# Mutating a minibinder against a Luteimonas molybdopterin-binding protein

The binder covers a surface of the Luteimonas molybdopterin-binding protein made of several strands and their neighbouring loops. The strands carry a mix of nonpolar and charged side chains, one loop is rich in proline, and another holds an arginine beside an aspartate. The binder has 63 residues and meets this surface with two helices. Every structure and outcome here is a computational prediction, with no experimental measurement behind it.

Target sequence: MRRRAALPRFRRVAAGLVALALLPAAAHEHAQDPSLRASQPEPPEIASPVPVPLDEATLAALPRESVSARVHEATLRCEGVPLIALLRASGAIPEGRLGSPHLARYVLADARDGYRVLFSLAELDPGTGNRAAYVVDRCDGKALGDDTGPLRLLVPDDVRAARGVRQLEAITVVVAP

Starting binder: SEVERRIAEYEAELAALRAERDAVPDNKELSSRERTRLHLSIVSSISGVLRLLREEKRKLAAQ

Folding the sequences together gives this model.
């Protein structure tokens, strides 16, 4: 019995080369020789926790937007930066489409008094959930007072303003445990 | 007073815990999973100290 036929080597070479030039756009790596995949570098570990700077210089470098949000019985008219823009500028999320490893990440927002809320990274991502959230420092034409500021969150599309963290102390991106 | 002394102690502990939290991302001897667990543990401790601090401040305001 001759079981070392050259046929497997020729088939692997012929199957892998020219025809796959047209398939990479629709390519399924499952059709590839497993040995080709073994030579690929391992993806880097996702950094966690990732602190997101909230200092004045960082925020001043970002585009400011006007945002209106209902808080209790009033409408606040505020100015600040989109949370997603802050996350991108700080390097807390990858460029481009939010892929599978990053769909399990979330954003912690901590108030000075210990109040804490979270957002999934996916809910904030424009290509996924596109939930708008803002870090604001002015409302109704005035800087935020001591009870509320210097920074707060607003989440205009939340039905209840429970995630509108006052006296915002920290934003941190983490991997789900 | 004893209440004022405990307030000062809790405020010092809070500052130390916040410094520990802020150092966690730089601890390259831990994996990302280990750093995340440590971060959440420190934040939980901060919340506990803040609760105790509010209790003591309420006692002081009632004097």
């Amino acid at each position: 019995m001759r079981r070392r036929a050259a046929l497997p080597r020729f088939r692997r070479v012929a199957a892998g080369l020219v025809a796959l030039a047209l398939l990479p756009a629709a390519a399924h790596e499952h059709a590839q020789d497993p040995s080709l995949r073994a030579s690929q570098p391992e993806p880097p570990e996702i950094a966690s926790p990732v602190p997101v700077p909230l200092d004045e210089a960082t925020l001043a470098a970002l585009p400011r937007e006007s945002v209106s949000a209902r808080v209790h019985e009033a409408t606040l008219r505020c100015e600040g930066v989109p949370l997603i823009a802050l996350l991108r500028a700080s390097g807390a999320i990858p460029e481009g489409r939010l892929g599978s490893p990053h769909l399990a990440r979330y954003v912690l927002a901590d108030a000075r008094d210990g109040y804490r809320v979270l957002f999934s990274l996916a809910e904030l991502d424009p290509g996924t959930g596109n939930r708008a959230a803002y870090v604001v420092d002015r409302c109704d034409g005035k800087a935020l007072g001591d009870d509320t500021g210097p920074l707060r969150l607003l989440v205009p599309d939340d039905v209840r303003a429970a995630r509108g963290v006052r006296q915002l102390e920290a934003i941190t991106v983490v991997v789900a445990p | 007073s004893e209440v004022e002394r405990r307030i000062a102690e809790y405020e010092a502990e809070l500052a130390a815990l916040r410094a520990e939290r802020d150092a966690v991302p730089d601890n390259k001897e831990l994996s990302s999973r280990e750093r995340t667990r440590l971060h959440l543990s420190i934040v939980s401790s901060i919340s506990g100290v803040l609760r105790l601090l509010r209790e003591e401040k309420r006692k002081l305001a009632a004097q």

Each candidate is made from the working design, the best one so far, and is compared with it. Mutations are always in the binder.

1. R18N, in the first helix, is inferior to the starting design by the score. The arginine hydrogen-bonds to the backbone of target R112, whereas asparagine, probably too short to reach, finds no lasting partner. The binder shifts: its R21 loses a salt bridge to target E169, although its R35 gains one to target E45 and its R54 settles against target D113.

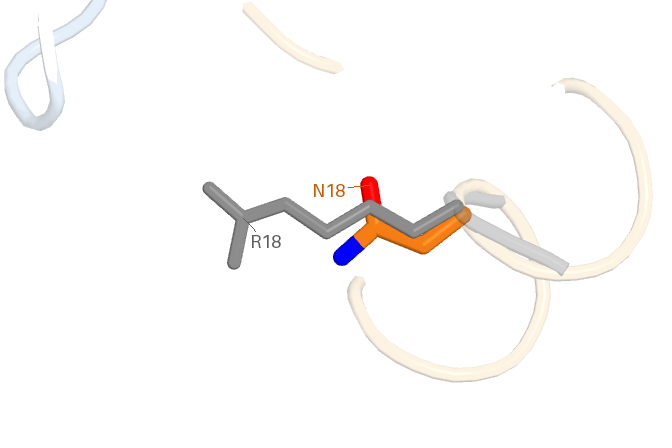
R18N is shown with the old side chain gray and the new one orange; target residues, blue in the close-ups, are too distant to appear here. Throughout, dashed lines are the polar contacts of just the one model drawn; only those that persist from model to model count as bonds in the text.

2. R21E with R54N gives a far inferior candidate by the score. In the working design, R21 pairs with target E169, and R54, in the second helix, hydrogen-bonds to the backbone of target D113. The mutant cannot be placed reliably on the target. Repulsion between two glutamates is a plausible cause, but this candidate cannot separate the two mutations.

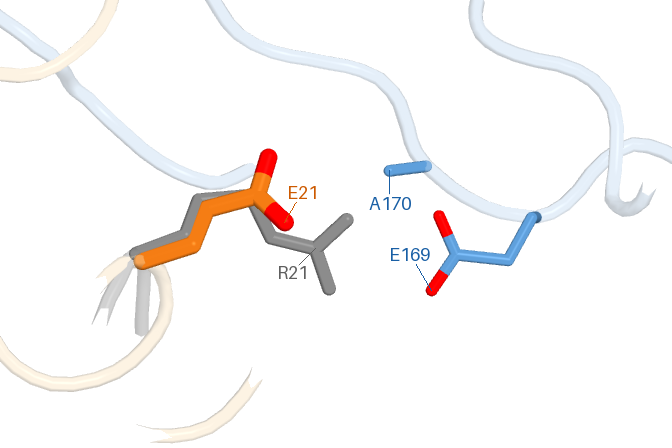
R21E is overlaid on the earlier pose beside target E169 and A170.

3. S32N, at the start of the second helix, leaves the score about level. Both serine and asparagine hydrogen-bond to target E45 and the backbone of target I46. The mutant gives up a bond from its own backbone to E45 and adds contact with target A47, apparently an even trade. Serine stays.

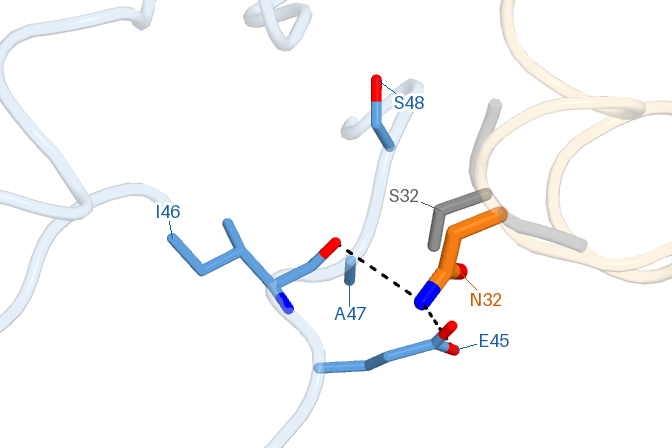
S32N is shown with target E45, I46, A47 and S48.

4. With P25V, at the end of the first helix, the candidate is far inferior. The proline rests against target P49 and P51, but valine touches only P51. The binder moves, and its R18 and R21 lose their bonds to target R112 and E169. Proline's rigid ring may help hold the whole helix in position.

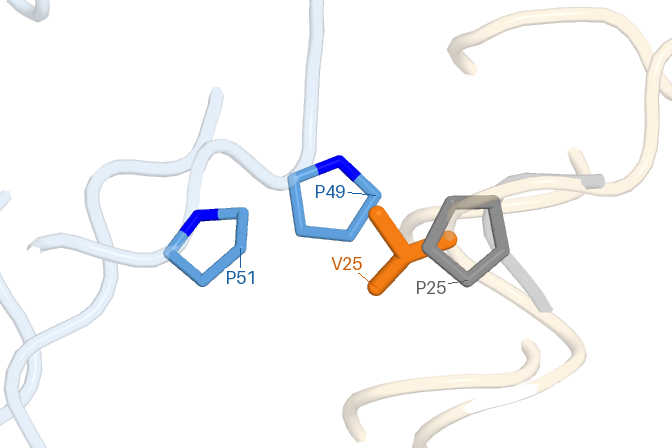
P25V appears near target P49 and P51, with the old binder overlaid on the new pose.

5. H39F, in the second helix, is superior by the score. Histidine lies against target P49 and T172, and phenylalanine keeps both while reaching target V174. A larger, nonpolar ring seems better suited to this mostly hydrophobic patch. The pose adjusts, and binder T36 gains a hydrogen bond to the backbone of target S48. H39F enters the working design.

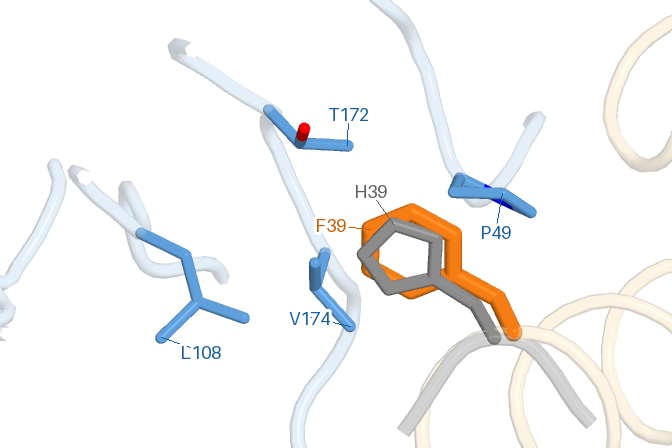
H39F is shown among target P49, L108, T172 and V174.

6. By the score, T36I is far inferior to the new working design. This second-helix threonine hydrogen-bonds to both the side chain and the backbone of target S48. Isoleucine shares its branched shape but is larger and has no hydroxyl, and no dependable binding arrangement emerges. Either the missing hydroxyl or the extra bulk could be responsible.

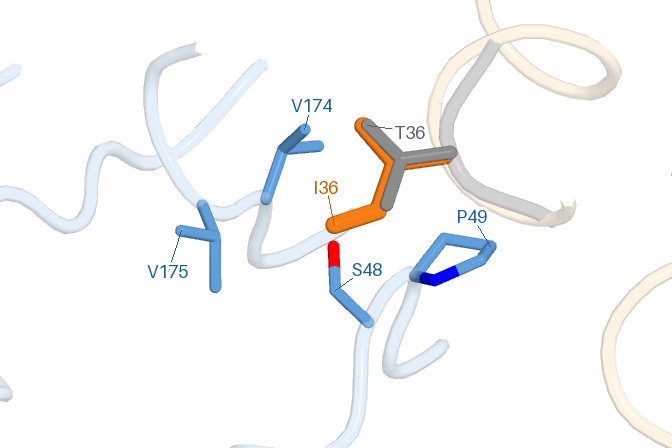
T36I is overlaid on the earlier pose near target S48, P49, V174 and V175.

7. T36L also proves far inferior. Leucine branches farther from the backbone than isoleucine, yet its side chain is equally unable to bond to target S48, and the binder's placement is again uncertain. Two hydrophobic shapes with the same result suggest that this position needs threonine's small size, its hydroxyl, or both.

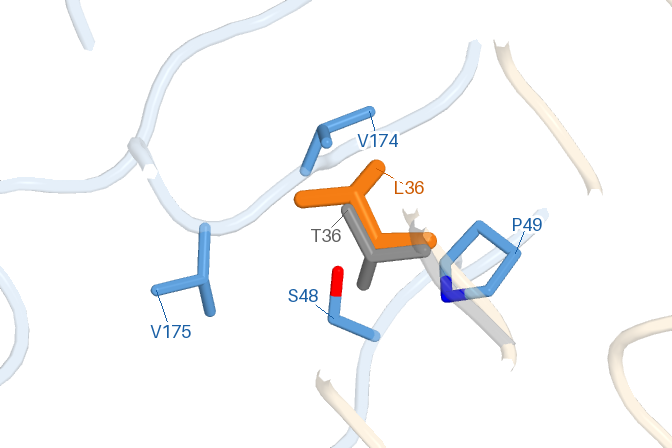
T36L is overlaid on the earlier pose near target S48, P49, V174 and V175.

8. Combining R35W and T36D makes the candidate far inferior by the score. Before the change, binder R35 only grazes target E45, S48 and P49, while T36 bonds to S48. Afterwards there is no trustworthy complex to inspect. Tryptophan adds bulk and aspartate brings negative charge near a loop that already holds a glutamate, so either could interfere.

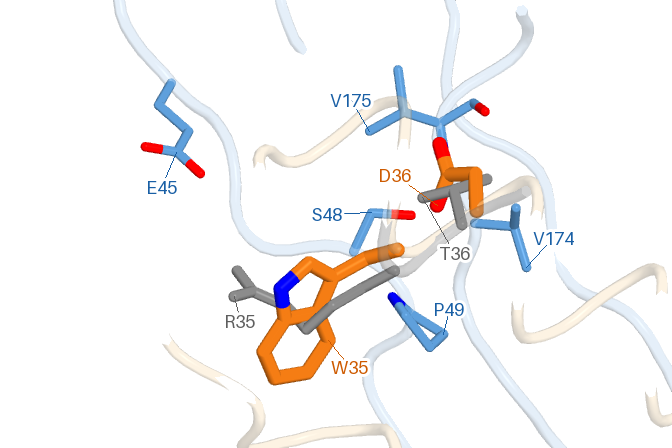
R35W and T36D are overlaid on the earlier pose with target E45, S48, P49, V174 and V175.

9. R35V on its own is far inferior. The binder no longer has a well-defined placement, which the arginine's faint contacts do not explain. Its positive charge may complement target E45, or valine, a relatively poor helix former, may disturb the second helix. A residue can matter even when it makes little direct contact.

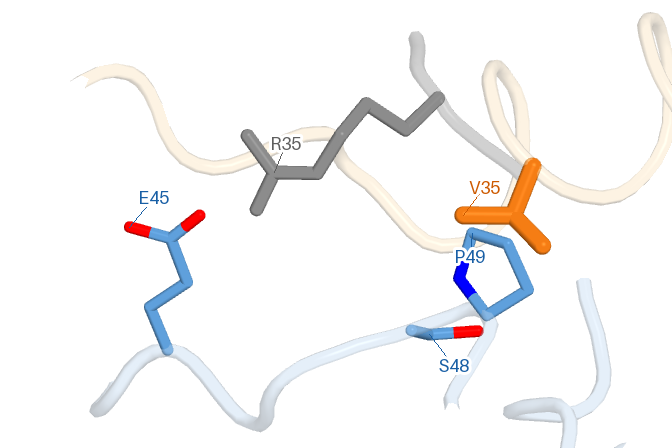
R35V is overlaid on the earlier pose beside target E45, S48 and P49.

10. S44E, in the second helix, yields a superior candidate by the score. Neither serine nor glutamate is in sustained contact with the target, so the effect appears indirect. Elsewhere, binder R18 now lies against target E169 and binder F39 reaches target L108, though the contacts do not show why. S44E joins H39F in the working design.

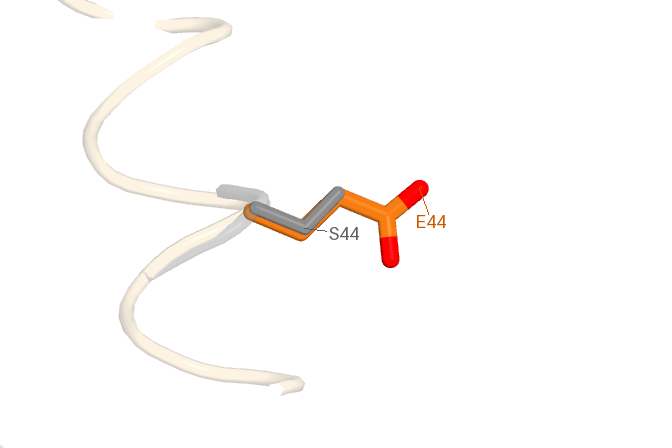
S44E is shown with no target residue near enough to draw.

11. R18L is far inferior by the score. At this stage the arginine bonds to the backbone of target R112 and lies along target E169, forming a salt bridge with it. Leucine keeps none of this, presumably for lack of reach and charge. Binder T36 also loses its bond to the target S48 backbone, and F39 loses target L108. New contacts from binder R35 to that backbone and V43 to target R116 do not compensate.

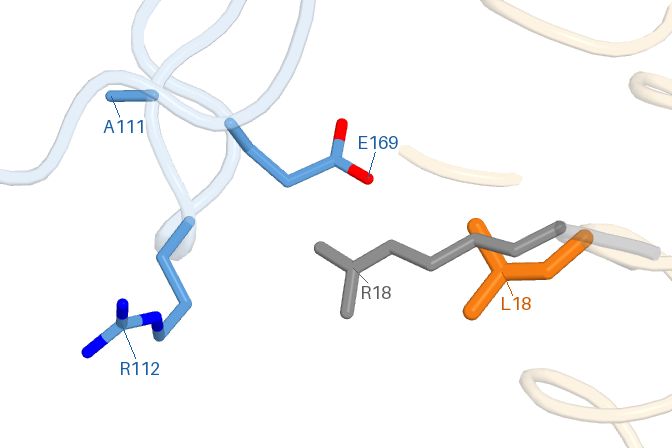
R18L is shown with target A111, R112 and E169.

12. L14I together with S32N scores on a par with the working design. Position 14, in the first helix, has no persistent target contact with either side chain. Asparagine at 32 again bonds to target E45 and the I46 backbone and touches target A47, so it seems an adequate substitute for serine. Neither mutation is kept.

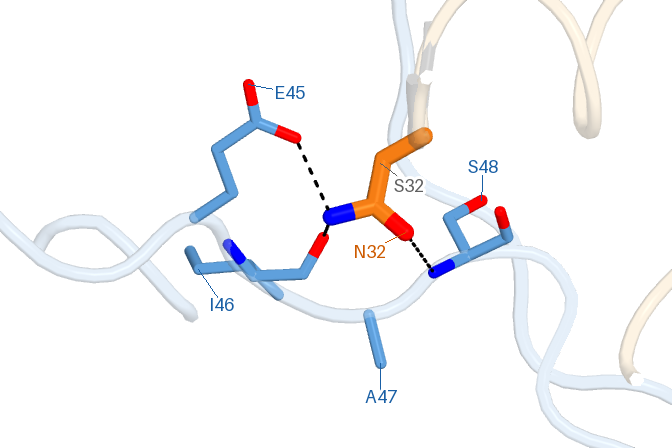
S32N is shown beside target E45, I46, A47 and S48.

13. For S32Q, the score is essentially unchanged. The backbone at this position still bonds to target E45, and the bond to the target I46 backbone survives. Glutamine exchanges serine's other E45 contacts for packing against target S48 and V175. The site appears to accept neutral polar side chains of several lengths, and serine remains.

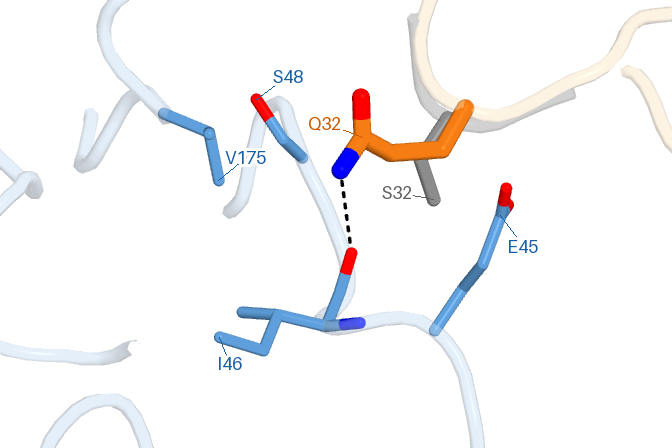
S32Q appears with target E45, I46, S48 and V175, with the old binder overlaid on the new pose.

14. The pair L14I and L50F is superior by the score. Position 14 still has no lasting target contact. In the second helix, L50 touches target D113, and phenylalanine extends to target G114, where the lack of a side chain may let a flat ring approach the backbone. Binder R18 gains a bond to the target A111 backbone, and V43 meets target R116. Candidate 12 makes L50F the likelier contributor, although it is not tested alone. Both mutations are carried forward.

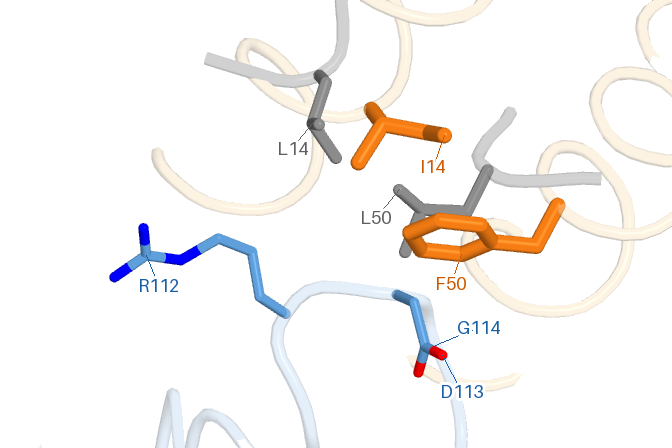
L50F and L14I are shown with target R112, D113 and G114.

15. R18Y comes out inferior. Tyrosine still lies against target E169, but the salt bridge and the bonds to the backbones of target A111 and R112 are gone. Taken with asparagine and leucine, this suggests that the site favors arginine's long reach and its charged tip, which can donate several hydrogen bonds.

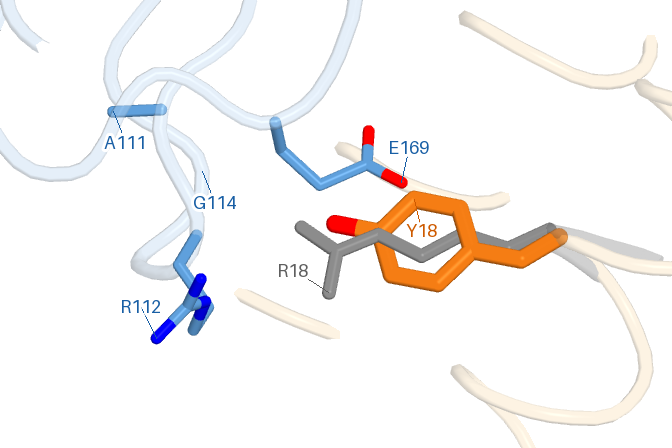
R18Y is shown with target A111, R112, G114 and E169.

16. R54N alone is comparable to the working design by the score. The hydrogen bond to the target D113 backbone disappears without replacement, so it seems dispensable here. This points to R21E as the main problem in candidate 2, though the working design has changed since then. R54 is retained.

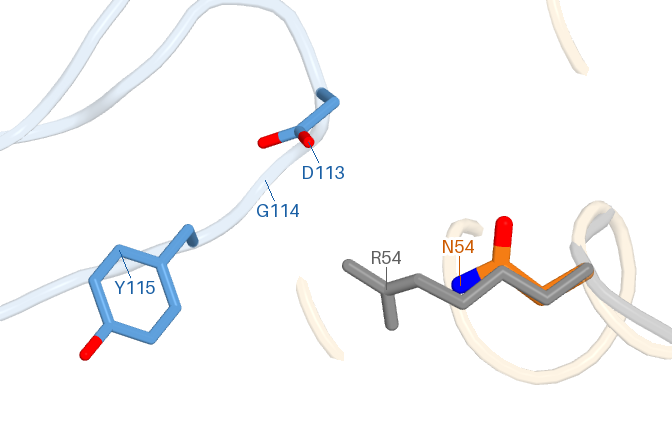
R54N is shown near target D113, G114 and Y115.

17. F39W roughly ties with the working design. Tryptophan touches the same target residues as phenylalanine: P49, L108, T172 and V174. The binder shifts, however, separating its V24 from target P49 and its V43 from target R116. The larger ring seems to fit without any net benefit, so phenylalanine stays.

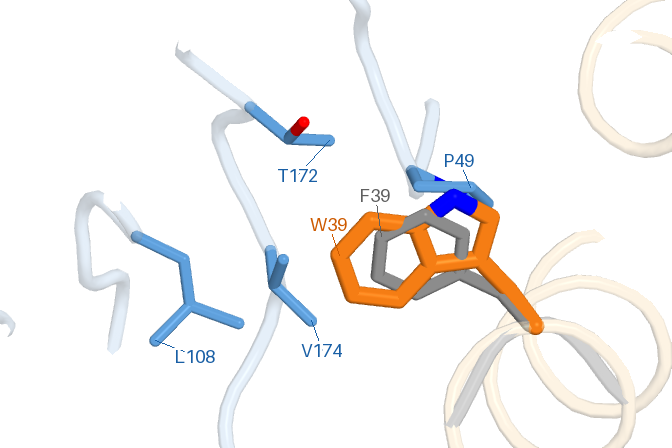
F39W appears among target P49, L108, T172 and V174, with the old binder overlaid on the new pose.

18. S31K, in the loop between the helices, makes no appreciable difference to the score. Lysine could in principle pair with target E45, but like serine it only brushes that residue. Nearby opposite charges do not guarantee a salt bridge, and the mutation is not adopted.

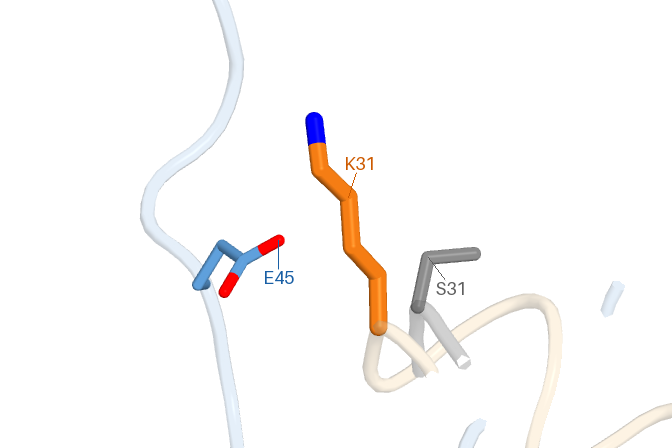
S31K is shown beside target E45.

The best design overall is candidate 14, which carries L14I, H39F, S44E and L50F. It is far superior to the starting design by the score, and its interface is predicted with confidence.

Final binder: SEVERRIAEYEAEIAALRAERDAVPDNKELSSRERTRLFLSIVESISGVFRLLREEKRKLAAQ

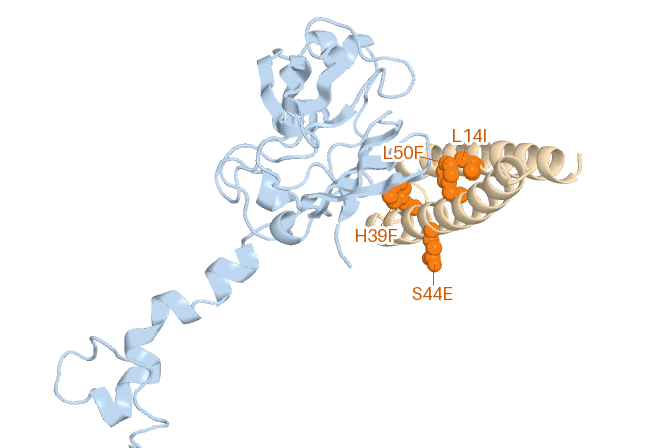
The final complex shows the target in pale blue and the binder in pale orange, with side chains that differ from the start as orange spheres.

On the binder's first helix, the predictions favor arginine at 18, facing target E169 and the A111 and R112 backbones, and probably arginine at 21 as another partner for E169. They also favor proline at 25, against target P49 and P51. On the second helix, they favor threonine at 36 for bonding to target S48, and a hydrophobic aromatic ring at 39 over target P49, L108, T172 and V174, where phenylalanine is enough. Phenylalanine at 50, over target D113 and G114, probably helps as well. Arginine at 35 and glutamate at 44 are preferred for reasons the contacts leave open.

Binder positions 31, 32 and 54 tolerate the polar replacements tried singly. For predicted binding, the changes to avoid are neutral replacements for R18, valine at 25 or 35, larger nonpolar side chains at 36 and, less certainly, acidic residues at 21 or 36.